# Side-chain substitutions in an antibody Fv designed against FluMu gp41

The starting design is an antibody Fv modelled against a largely helical face of the Mu-like prophage FluMu protein gp41 from Gallibacterium. Every structure here, and every judgement of how well an interface binds, comes from computation and not from measurement.

Target sequence: MDKLLLGITYQNHVHYHFDVLPLTLAGECQAMEVIENLGLHDIDTLNYQQQRLVELAYLAQQMTIEGIPRDVLTPEFLFNALTTDDYVLINEKIADMRKKRIDAGANQASNSVD

Starting design: VH: QVQLQESGPGLVKPSETLSLTCTVSGFSISESNSHWVRQAPGKGLEWLGVIFKDGETSYNTPFTSRLTISVDTSKNQFSLKLSSVTAADTAVYYCARYDKSSSAHWGQGTLVTVSS VL: EIVLTQSPDFQSVTPKEKVTITCRASQSVYWGLHWYQQKPDQSPKLLIKHASTLESGIPSRFSGSGSGTDFTLTINSLEAEDAATYYCQQKLYLPQTFGQGTKLEIK

Backbone model:
């Protein structure tokens, strides 16, 4: 389990520990539904905050934070609580996880390590 | 008819600031976001950044300390300034915008040469 | 940052052949993938928007397909004027990114 640099405040406590997950078809559908419900599907005309909310709709499906329920991790919550440093870190960990899984399959390694 | 036209000096000395302006006609810059893209000779396209219709900016990571994008709504123009240039900044610079149908509108491009 | 990897980098092609160019994203860009054509000394020209929607005025021999991480641009029955460099672009995430390009030349 990885650790955030600055952490996220939830109910007056700072949470640091997070995991990353692959984006599943269900996760993609959930992100799309959130984007549609927020009226954000017309990406070329979004303002800065709206563009970040689209990005966060997908990110929310690819992470968990220890001590914060999954249904609290909305795009709006993350926009207000997630620092720029930690946003970059989480995305880097997602890319690393994806690359490791692809490499393990290509090398036909005996097993992926937990 | 939507048209974009880049203007500015074609030759810039190293360590100085590259400054370009994009003049937009046939469309209000307040209705969508405005982008800068460049292409070094013989190389691919590189997205530099955007100024959103609300005035916020986002820059590609290598440029966050050197790049400024700004807008002048009264002139329907947006601008790029890139400080501390080197020969690596020699490129054709394009301004680009998208309409609400997601059709793309690009300027014709202007070559900027950084020569020591 | 989302990396777009195109294949092939270069292809020499004969008129009337079917040409396929691929673009692979380092993570899902779902519907935010676009294709451009660029001829020497010209600005990029949009061909396909949102993975599969043909831009107005673009010949029907061009088509796009795919979603998520794997996308394809197809030219059915290549014409001589299709000699150009082709780029994929994602606009879903900031920073926006382009593929490295695919150059098509006529034999």
């Amino acid at each position: 389990m990885d650790k955030l640099l600055l952490g996220i405040t939830y109910q007056n406590h700072v949470h640091y520990h997070f995991d990353v997950l692959p984006l599943t078809l269900a996760g993609e559908c959930q992100a799309m539904e959130v984007i549609e419900n927020l009226g954000l599907h017309d990406i070329d005309t979004l303002n800065y905050q709206q563009q970040r909310l689209v990005e966060l709709a997908y990110l929310a499906q690819q992470m968990t934070i220890e001590g914060i329920p999954r249904d609290v991790l909305t795009p709006e919550f993350l926009f207000n609580a997630l620092t720029t440093d930690d946003y970059v870190l989480i995305n880097e960990k997602i890319a690393d996880m994806r690359k490791k899984r692809i490499d393990a399959g290509a090398n036909q390694a005996s097993n992926s390590v937990d | 008819q939507v048209q974009l036209q880049e203007s500015g000096p074609g030759l810039v000395k190293p360590s100085e600031t590259l400054s370009l302006t994009c003049t937009v006609s046939g469309f209000s810059i307040s209705e969508s976001n405005s982008h800068w893209v460049r292409q070094a000779p013989g190389k691919g396209l590189e997205w530099l950044g955007v100024i959103f219709k609300d005035g916020e900016t986002s820059y590609n990571t290598p440029f966050t300390s050197r790049l400024t994008i700004s807008v002048d709504t009264s002139k329907n123009q947006f601008s790029l300034k890139l400080s501390s240039v080197t020969a690596a900044d020699t490129a054709v610079y394009y301004c680009a915008r998208y309409d609400k149908s997601s059709s793309a509108h690009w300027g014709q491009g202007t070559l900027v040469t950084v020569s020591s | 940052e989302i990396v777009l990897t195109q294949s092939p980098d270069f292809q020499s092609v004969t008129p009337k052949e079917k040409v396929t160019i691929t673009c692979r994203a380092s993570q899902s860009v779902y519907w935010g993938l676009h294709w451009y054509q660029q001829k020497p000394d010209q600005s990029p020209k949009l061909l396909i928007k949102h993975a599969s929607t043909l831009e107005s005025g673009i010949p029907s021999r061009f088509s796009g397909s795919g979603s998520g991480t794997d996308f394809t641009l197809t030219i059915n029955s290549l014409e001589a004027e299709d000699a150009a460099t082709y780029y994929c672009q994602q606009k879903l995430y900031l920073p926006q990114t382009f593929g490295q390009g695919t150059k098509l030349e006529i034999k």

Numbering is sequential along each chain. Binder residues are marked heavy or light, and all others belong to the target.

The heavy chain sits over a target loop and its flanking helical turns. Heavy Asn33 hydrogen-bonds to the backbone of Asp44 and Leu46, and heavy Lys53 to that of Thr45. Heavy Phe52, heavy Asp54 and heavy Glu56 together cover Asn47, Tyr48 and Gln51. Target Asp44 rests against heavy Tyr98, hydrogen-bonds to heavy Ser102 and forms a salt bridge with light Lys91. Along the helices, light Tyr30 lies on Glu28, Met32 and Tyr58, while CDR-L3 meets Gln51, Glu55 and Tyr58. Each mutant is made from and compared with the baseline, the best design so far.

1. Heavy T57W/heavy S102H ranks far worse than the starting design. Heavy Thr57 only grazes target Tyr48, whereas heavy Ser102 hydrogen-bonds to Asp44. Both replacements are bulkier and may crowd the interface, but the mutant cannot be placed reliably on the target, and neither substitution can be blamed alone.

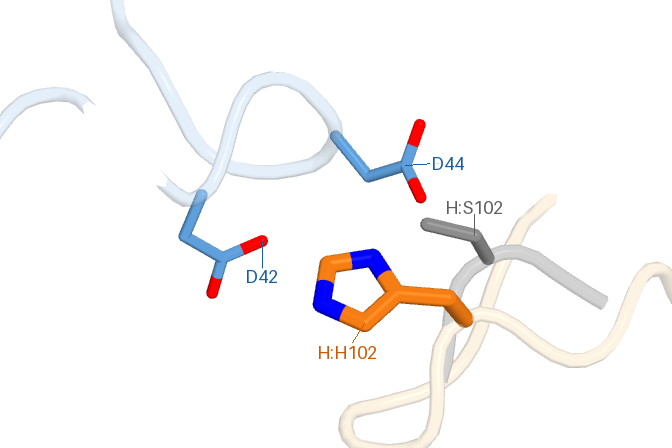
Heavy S102H near target Asp42 and Asp44, with the old side chain gray, the new one orange and target residues blue. Dashes in these pictures mark polar contacts in a single prediction; some don't hold up in repeat predictions, and the text doesn't count them.

2. Heavy N33F is predicted to destabilize the complex greatly. The asparagine in CDR-H1 hydrogen-bonds to the target backbone at Asp44 and Leu46, which a phenyl ring cannot do. No dependable pose emerges, but the likely inference is that this loop suits a compact polar partner.

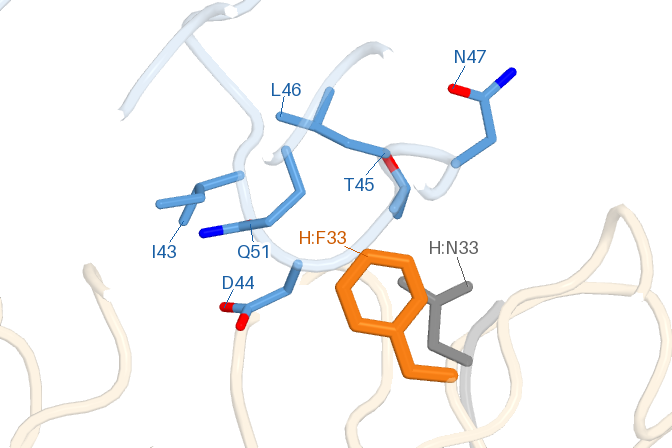
Heavy N33F with target Ile43, Asp44, Thr45, Leu46, Asn47 and Gln51.

3. With light K91R, in CDR-L3, the design ranks worse. Arginine keeps the salt bridge that lysine makes with target Asp44, so the contacts do not explain the decline. Its broader guanidinium group may simply fit less well.

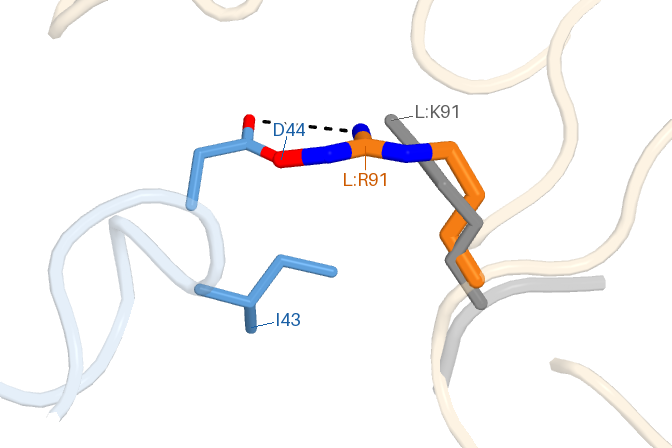
Light K91R beside target Ile43 and Asp44.

4. Light G32Y is predicted to stabilize the complex greatly and becomes the baseline. The glycine in CDR-L1 has no lasting contact with the target, while tyrosine lies against Ile43, Val54 and Tyr58. CDR-L3 adjusts: light Leu92 gains packing against Glu55 but loses its backbone hydrogen bond to Gln51, and light Leu94 gives up its contacts with Gln51 and Glu55. Covering the hydrophobic patch apparently outweighs these losses.

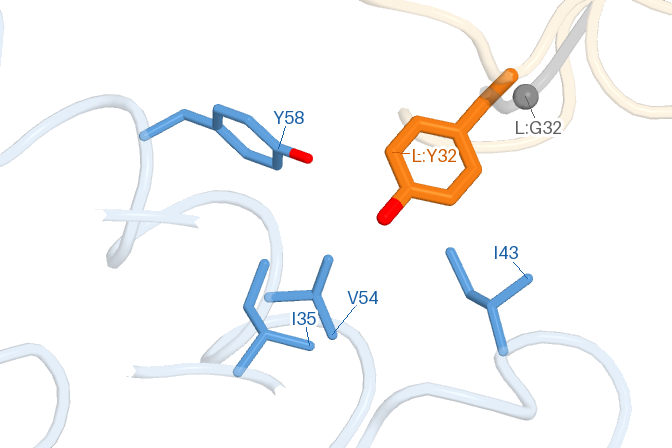
Light G32Y with target Ile35, Ile43, Val54 and Tyr58.

5. The mutant heavy K53P/light L94Q ranks far worse. Heavy Lys53 hydrogen-bonds to the backbone of target Thr45 and rests on Thr45 and Asn47, whereas proline, which has no donor, only skims the loop. Light Leu94 lies against Tyr48 and Arg52 in the baseline, but glutamine merely brushes Gln51. Both sites lose contact, so either could be responsible.

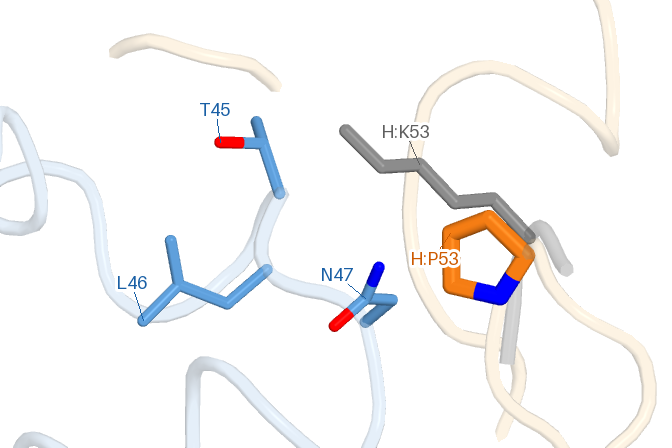
Heavy K53P next to target Thr45, Leu46 and Asn47.

6. A large destabilization is predicted for heavy K100G/light Y32G. Heavy Lys100 has only marginal contact with target Asp42 and Thr45 to lose, while removing light Tyr32 gives up its packing on Ile43, Val54 and Tyr58. The binder shifts, and light Trp31 moves onto His41 and Ile43. The fourth mutant points to the tyrosine as the probable main cause, although the heavy substitution may contribute.

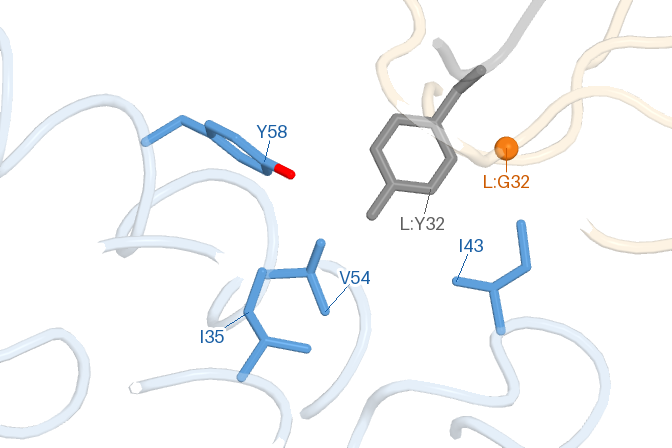
Light Y32G with target Ile35, Ile43, Val54 and Tyr58.

7. Heavy S32Y/light W31R ranks worse than the baseline. Heavy Ser32 lies at the fringe of target Asp44 and Thr45, and tyrosine there finds no stable partner. Light Trp31 covers Met32 and Tyr58, whereas arginine scarcely reaches Met32. Lost nonpolar contact is a possible cause, though the substitutions are not tested apart.

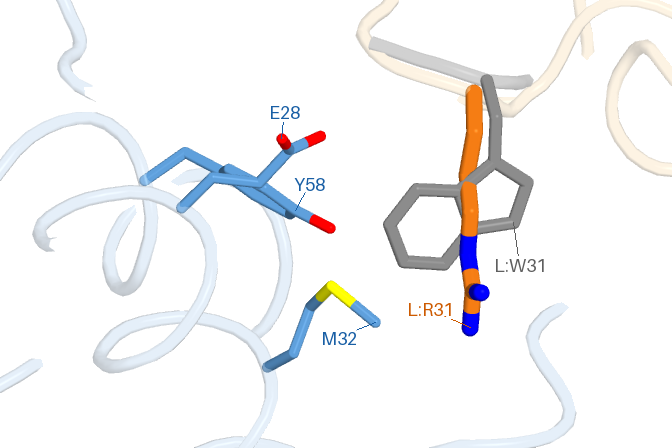
Light W31R near target Glu28, Met32 and Tyr58.

8. Heavy K53Y/light W31L is predicted to stabilize the complex, and both substitutions are carried forward. In CDR-H2, heavy Tyr53 exchanges the lysine's bond to the Thr45 backbone for packing against Leu46 and Asn47 and hydrogen bonds to Asn47 and Gln50. Heavy Asp54 also gains a bond to Asn47, and heavy Ser102 switches from Asp44 to Asp42. Light Leu31 touches Met32 and Tyr58 more faintly than tryptophan does. The richer polar network offers a plausible explanation, but the gain belongs to the pair.

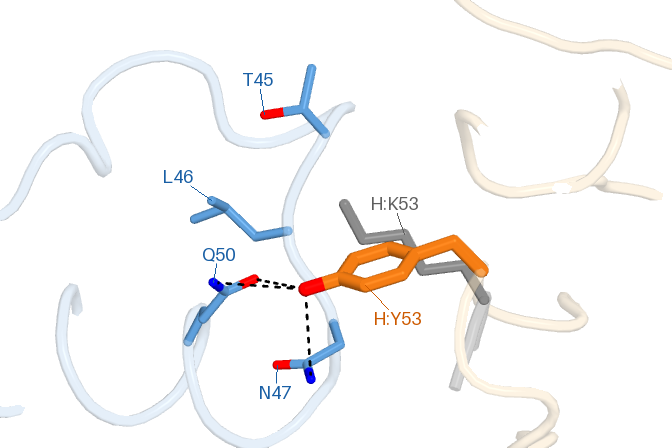
Heavy K53Y with target Thr45, Leu46, Asn47 and Gln50.

9. Heavy D99N leaves the ranking about unchanged and is not kept. This CDR-H3 aspartate only grazes target Thr45, and asparagine is similarly peripheral to Asp42 and Thr45. Although heavy Lys100 now settles against Thr45, removing the negative charge seems to matter little.

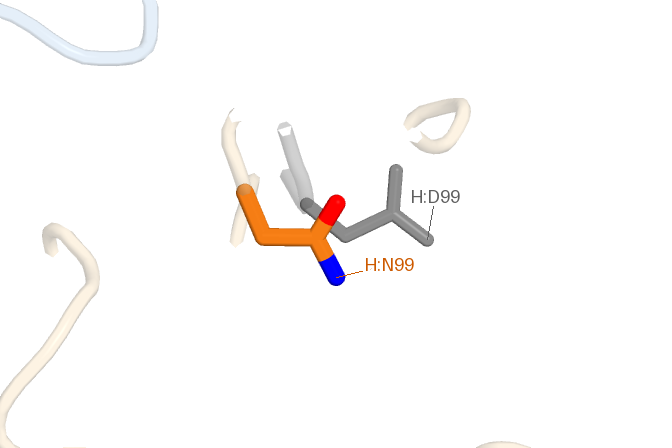
Heavy D99N, with no target residue near enough to be drawn.

10. The CDR-L2 substitution light H50F ranks worse. Histidine lies against target Asp42, whereas phenylalanine lies against Ile43, and light Lys91 loses its packing on Ile43 and Asp44. A polar ring may suit this acidic stretch better than a purely hydrophobic one.

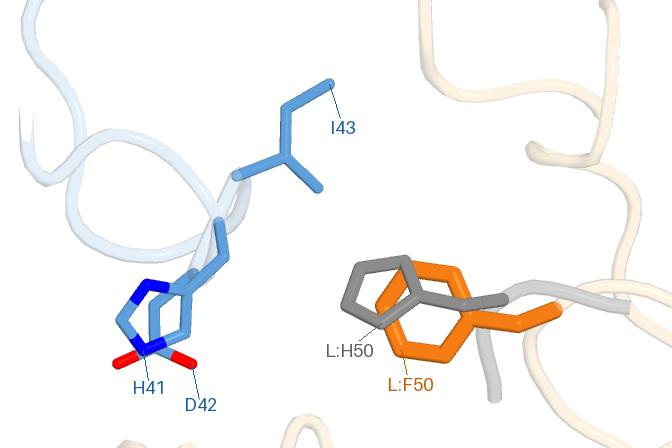
Light H50F beside target His41, Asp42 and Ile43.

11. Heavy D54G/light L92K is predicted to destabilize the complex severely. In the baseline, heavy Asp54 touches and hydrogen-bonds to target Asn47, and light Leu92 rests on Glu55. Glycine removes the former side chain, and although lysine could in principle pair with Glu55, the mutant has no trustworthy pose in which to check this. The cause remains unresolved.

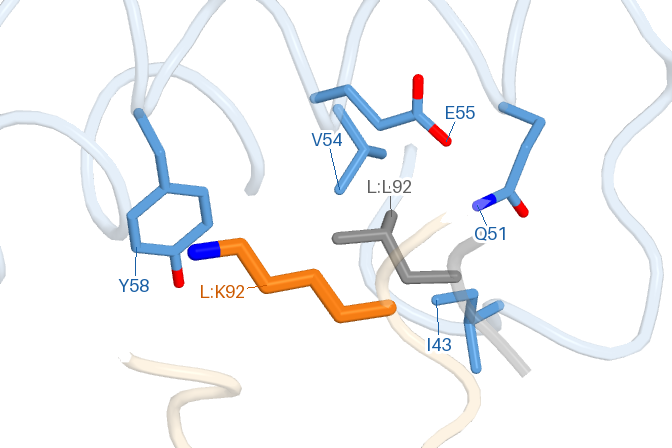
Light L92K with target Ile43, Gln51, Val54, Glu55 and Tyr58.

12. Light Y30A ranks far worse. The tyrosine spans target Leu23 and Tyr58 and hydrogen-bonds to Gln62, while alanine retains only the Tyr58 contact. Across the interface, heavy Asn33 loses its bond to the Asp44 backbone and heavy Tyr53 its bond to Asn47, suggesting that light Tyr30 helps seat the whole Fv.

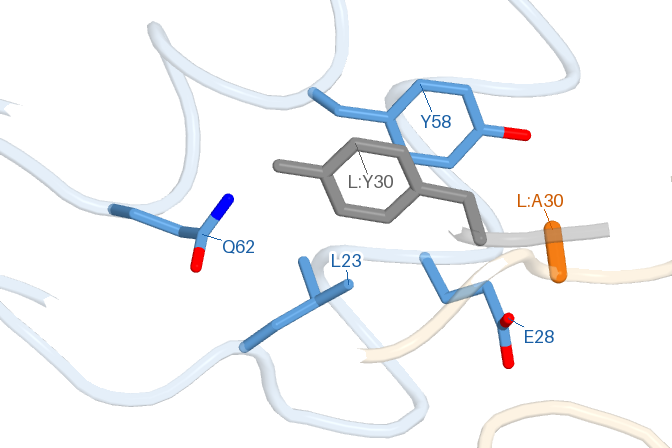
Light Y30A with target Leu23, Glu28, Tyr58 and Gln62.

13. Heavy S102G/light E55Q ranks better, and the pair joins the baseline. Glycine gives up the serine's hydrogen bond to target Asp42, and light position 55 has no persistent target contact before or after. The gains lie elsewhere: light His34 now meets and hydrogen-bonds to Asp44, and light Tyr32 adds a bond to Tyr58. Extra room in CDR-H3 or less negative charge facing an acidic target might each help, but their effects cannot be separated.

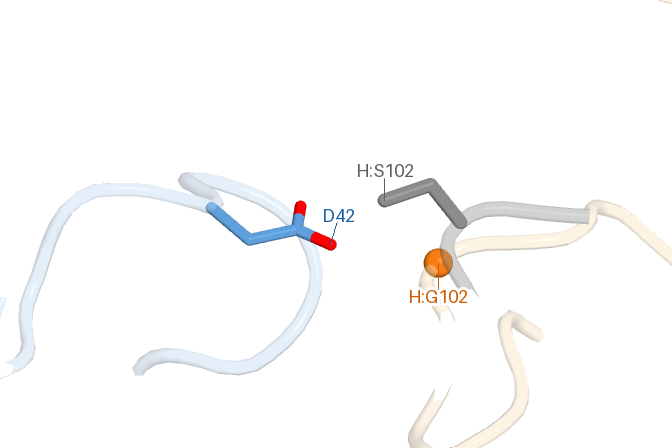
Heavy S102G near target Asp42.

14. For light Y32E, the prediction is a strongly destabilized complex. Glutamate keeps contact with target Ile43 but loses the tyrosine's hold on Val54 and Tyr58. The Fv moves, and light His34 parts from Asp44. A carboxylate is probably a poor cover for a hydrophobic patch that lies near acidic residues.

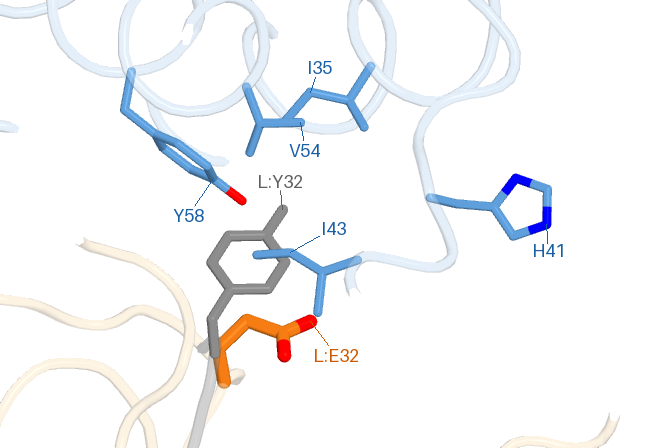
Light Y32E with target Ile35, His41, Ile43, Val54 and Tyr58.

15. Heavy F52V/light Y30E ranks far below the baseline. It removes the heavy ring that lies on target Asn47 and Tyr48 and the light ring that engages Leu23, Tyr58 and Gln62. The modelled placement is too uncertain to assign new contacts. Loss of light Tyr30 could suffice, given the alanine result, but a contribution from valine is not excluded.

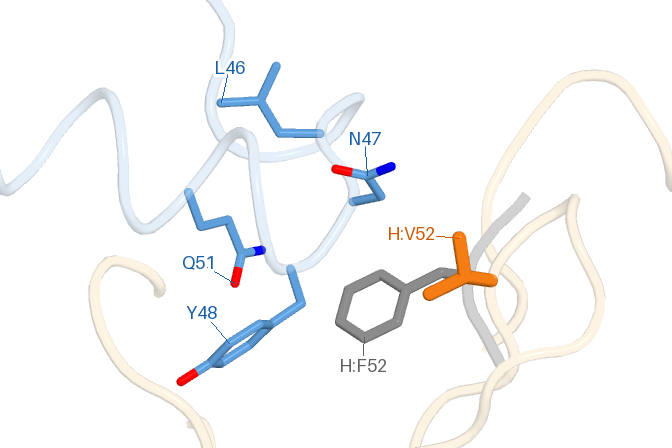
Heavy F52V, superimposed on the earlier design's pose, with target Leu46, Asn47, Tyr48 and Gln51.

16. Heavy F52N ranks about level with the baseline, which is retained. Asparagine still lies against target Asn47 but no longer reaches Tyr48, and light Leu92 loses a backbone hydrogen bond to Arg52. An aromatic ring therefore appears dispensable at this CDR-H2 position.

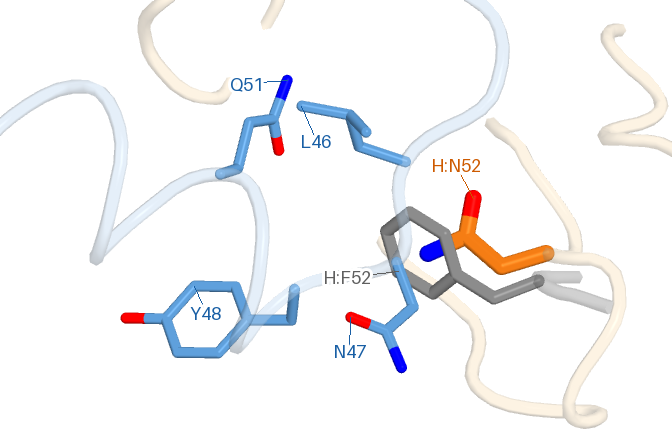
Heavy F52N with target Leu46, Asn47, Tyr48 and Gln51.

17. Light Y30R is predicted to destabilize the complex greatly. Arginine lies along target Met32 and Tyr58 but lacks the tyrosine's contacts with Leu23 and Gln62. Heavy Asn33 also loses its bond to the Asp44 backbone, and heavy Tyr53 and heavy Asp54 lose theirs to Asn47. As with alanine, keeping contact with Tyr58 seems insufficient without the tyrosine's other interactions.

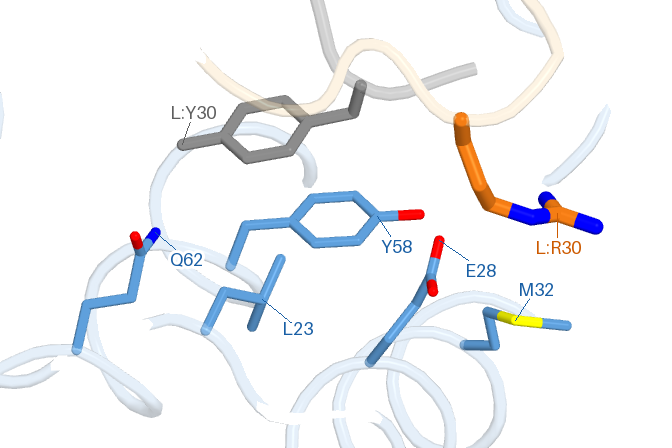
Light Y30R with target Leu23, Glu28, Met32, Tyr58 and Gln62.

The best design overall is the thirteenth mutant, which carries heavy K53Y/heavy S102G/light W31L/light G32Y/light E55Q. It ranks far better than the start, and its interface is predicted with confidence.

Final design: VH: QVQLQESGPGLVKPSETLSLTCTVSGFSISESNSHWVRQAPGKGLEWLGVIFYDGETSYNTPFTSRLTISVDTSKNQFSLKLSSVTAADTAVYYCARYDKSGSAHWGQGTLVTVSS VL: EIVLTQSPDFQSVTPKEKVTITCRASQSVYLYLHWYQQKPDQSPKLLIKHASTLQSGIPSRFSGSGSGTDFTLTINSLEAEDAATYYCQQKLYLPQTFGQGTKLEIK

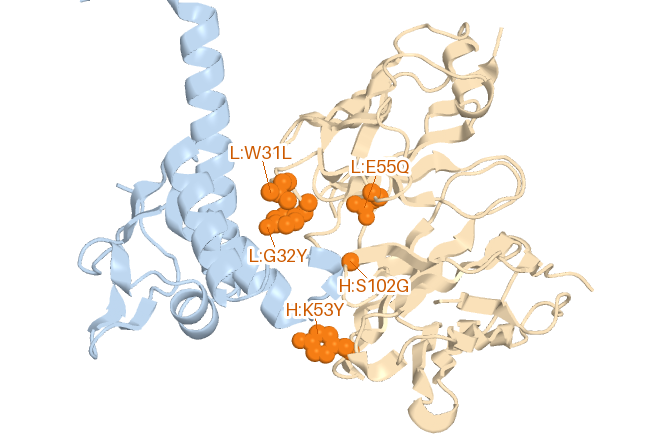
The whole final complex, with the target pale blue, the binder pale orange and side chains that differ from the start as orange spheres.

On the target's helices, the predictions favor tyrosines at light positions 30 and 32. Light Tyr32 covers Ile43, Val54 and Tyr58 and is the only improvement traced to a single substitution. Light Tyr30 joins packing on Leu23 and Tyr58 to a hydrogen bond with Gln62.

Around target Asp42 and Asp44, they favor polar and basic partners. Heavy Asn33 bonds to the target backbone, light Lys91 pairs with Asp44, and light His50 lies against Asp42 and Ile43. Light His34, heavy Tyr98 and the framework residue light Lys49 complete this site in the final model, although none is varied. Near Asn47 and Gln50, heavy Tyr53 and heavy Asp54 supply hydrogen bonds. Heavy Tyr53 is supported only in combination with light Leu31, as is heavy Gly102 with light Gln55, while heavy positions 52 and 99 tolerate asparagine.

The predictions disfavor small or charged replacements for either CDR-L1 tyrosine, phenylalanine in place of heavy Asn33 or light His50, and even the conservative exchange of light Lys91 for arginine.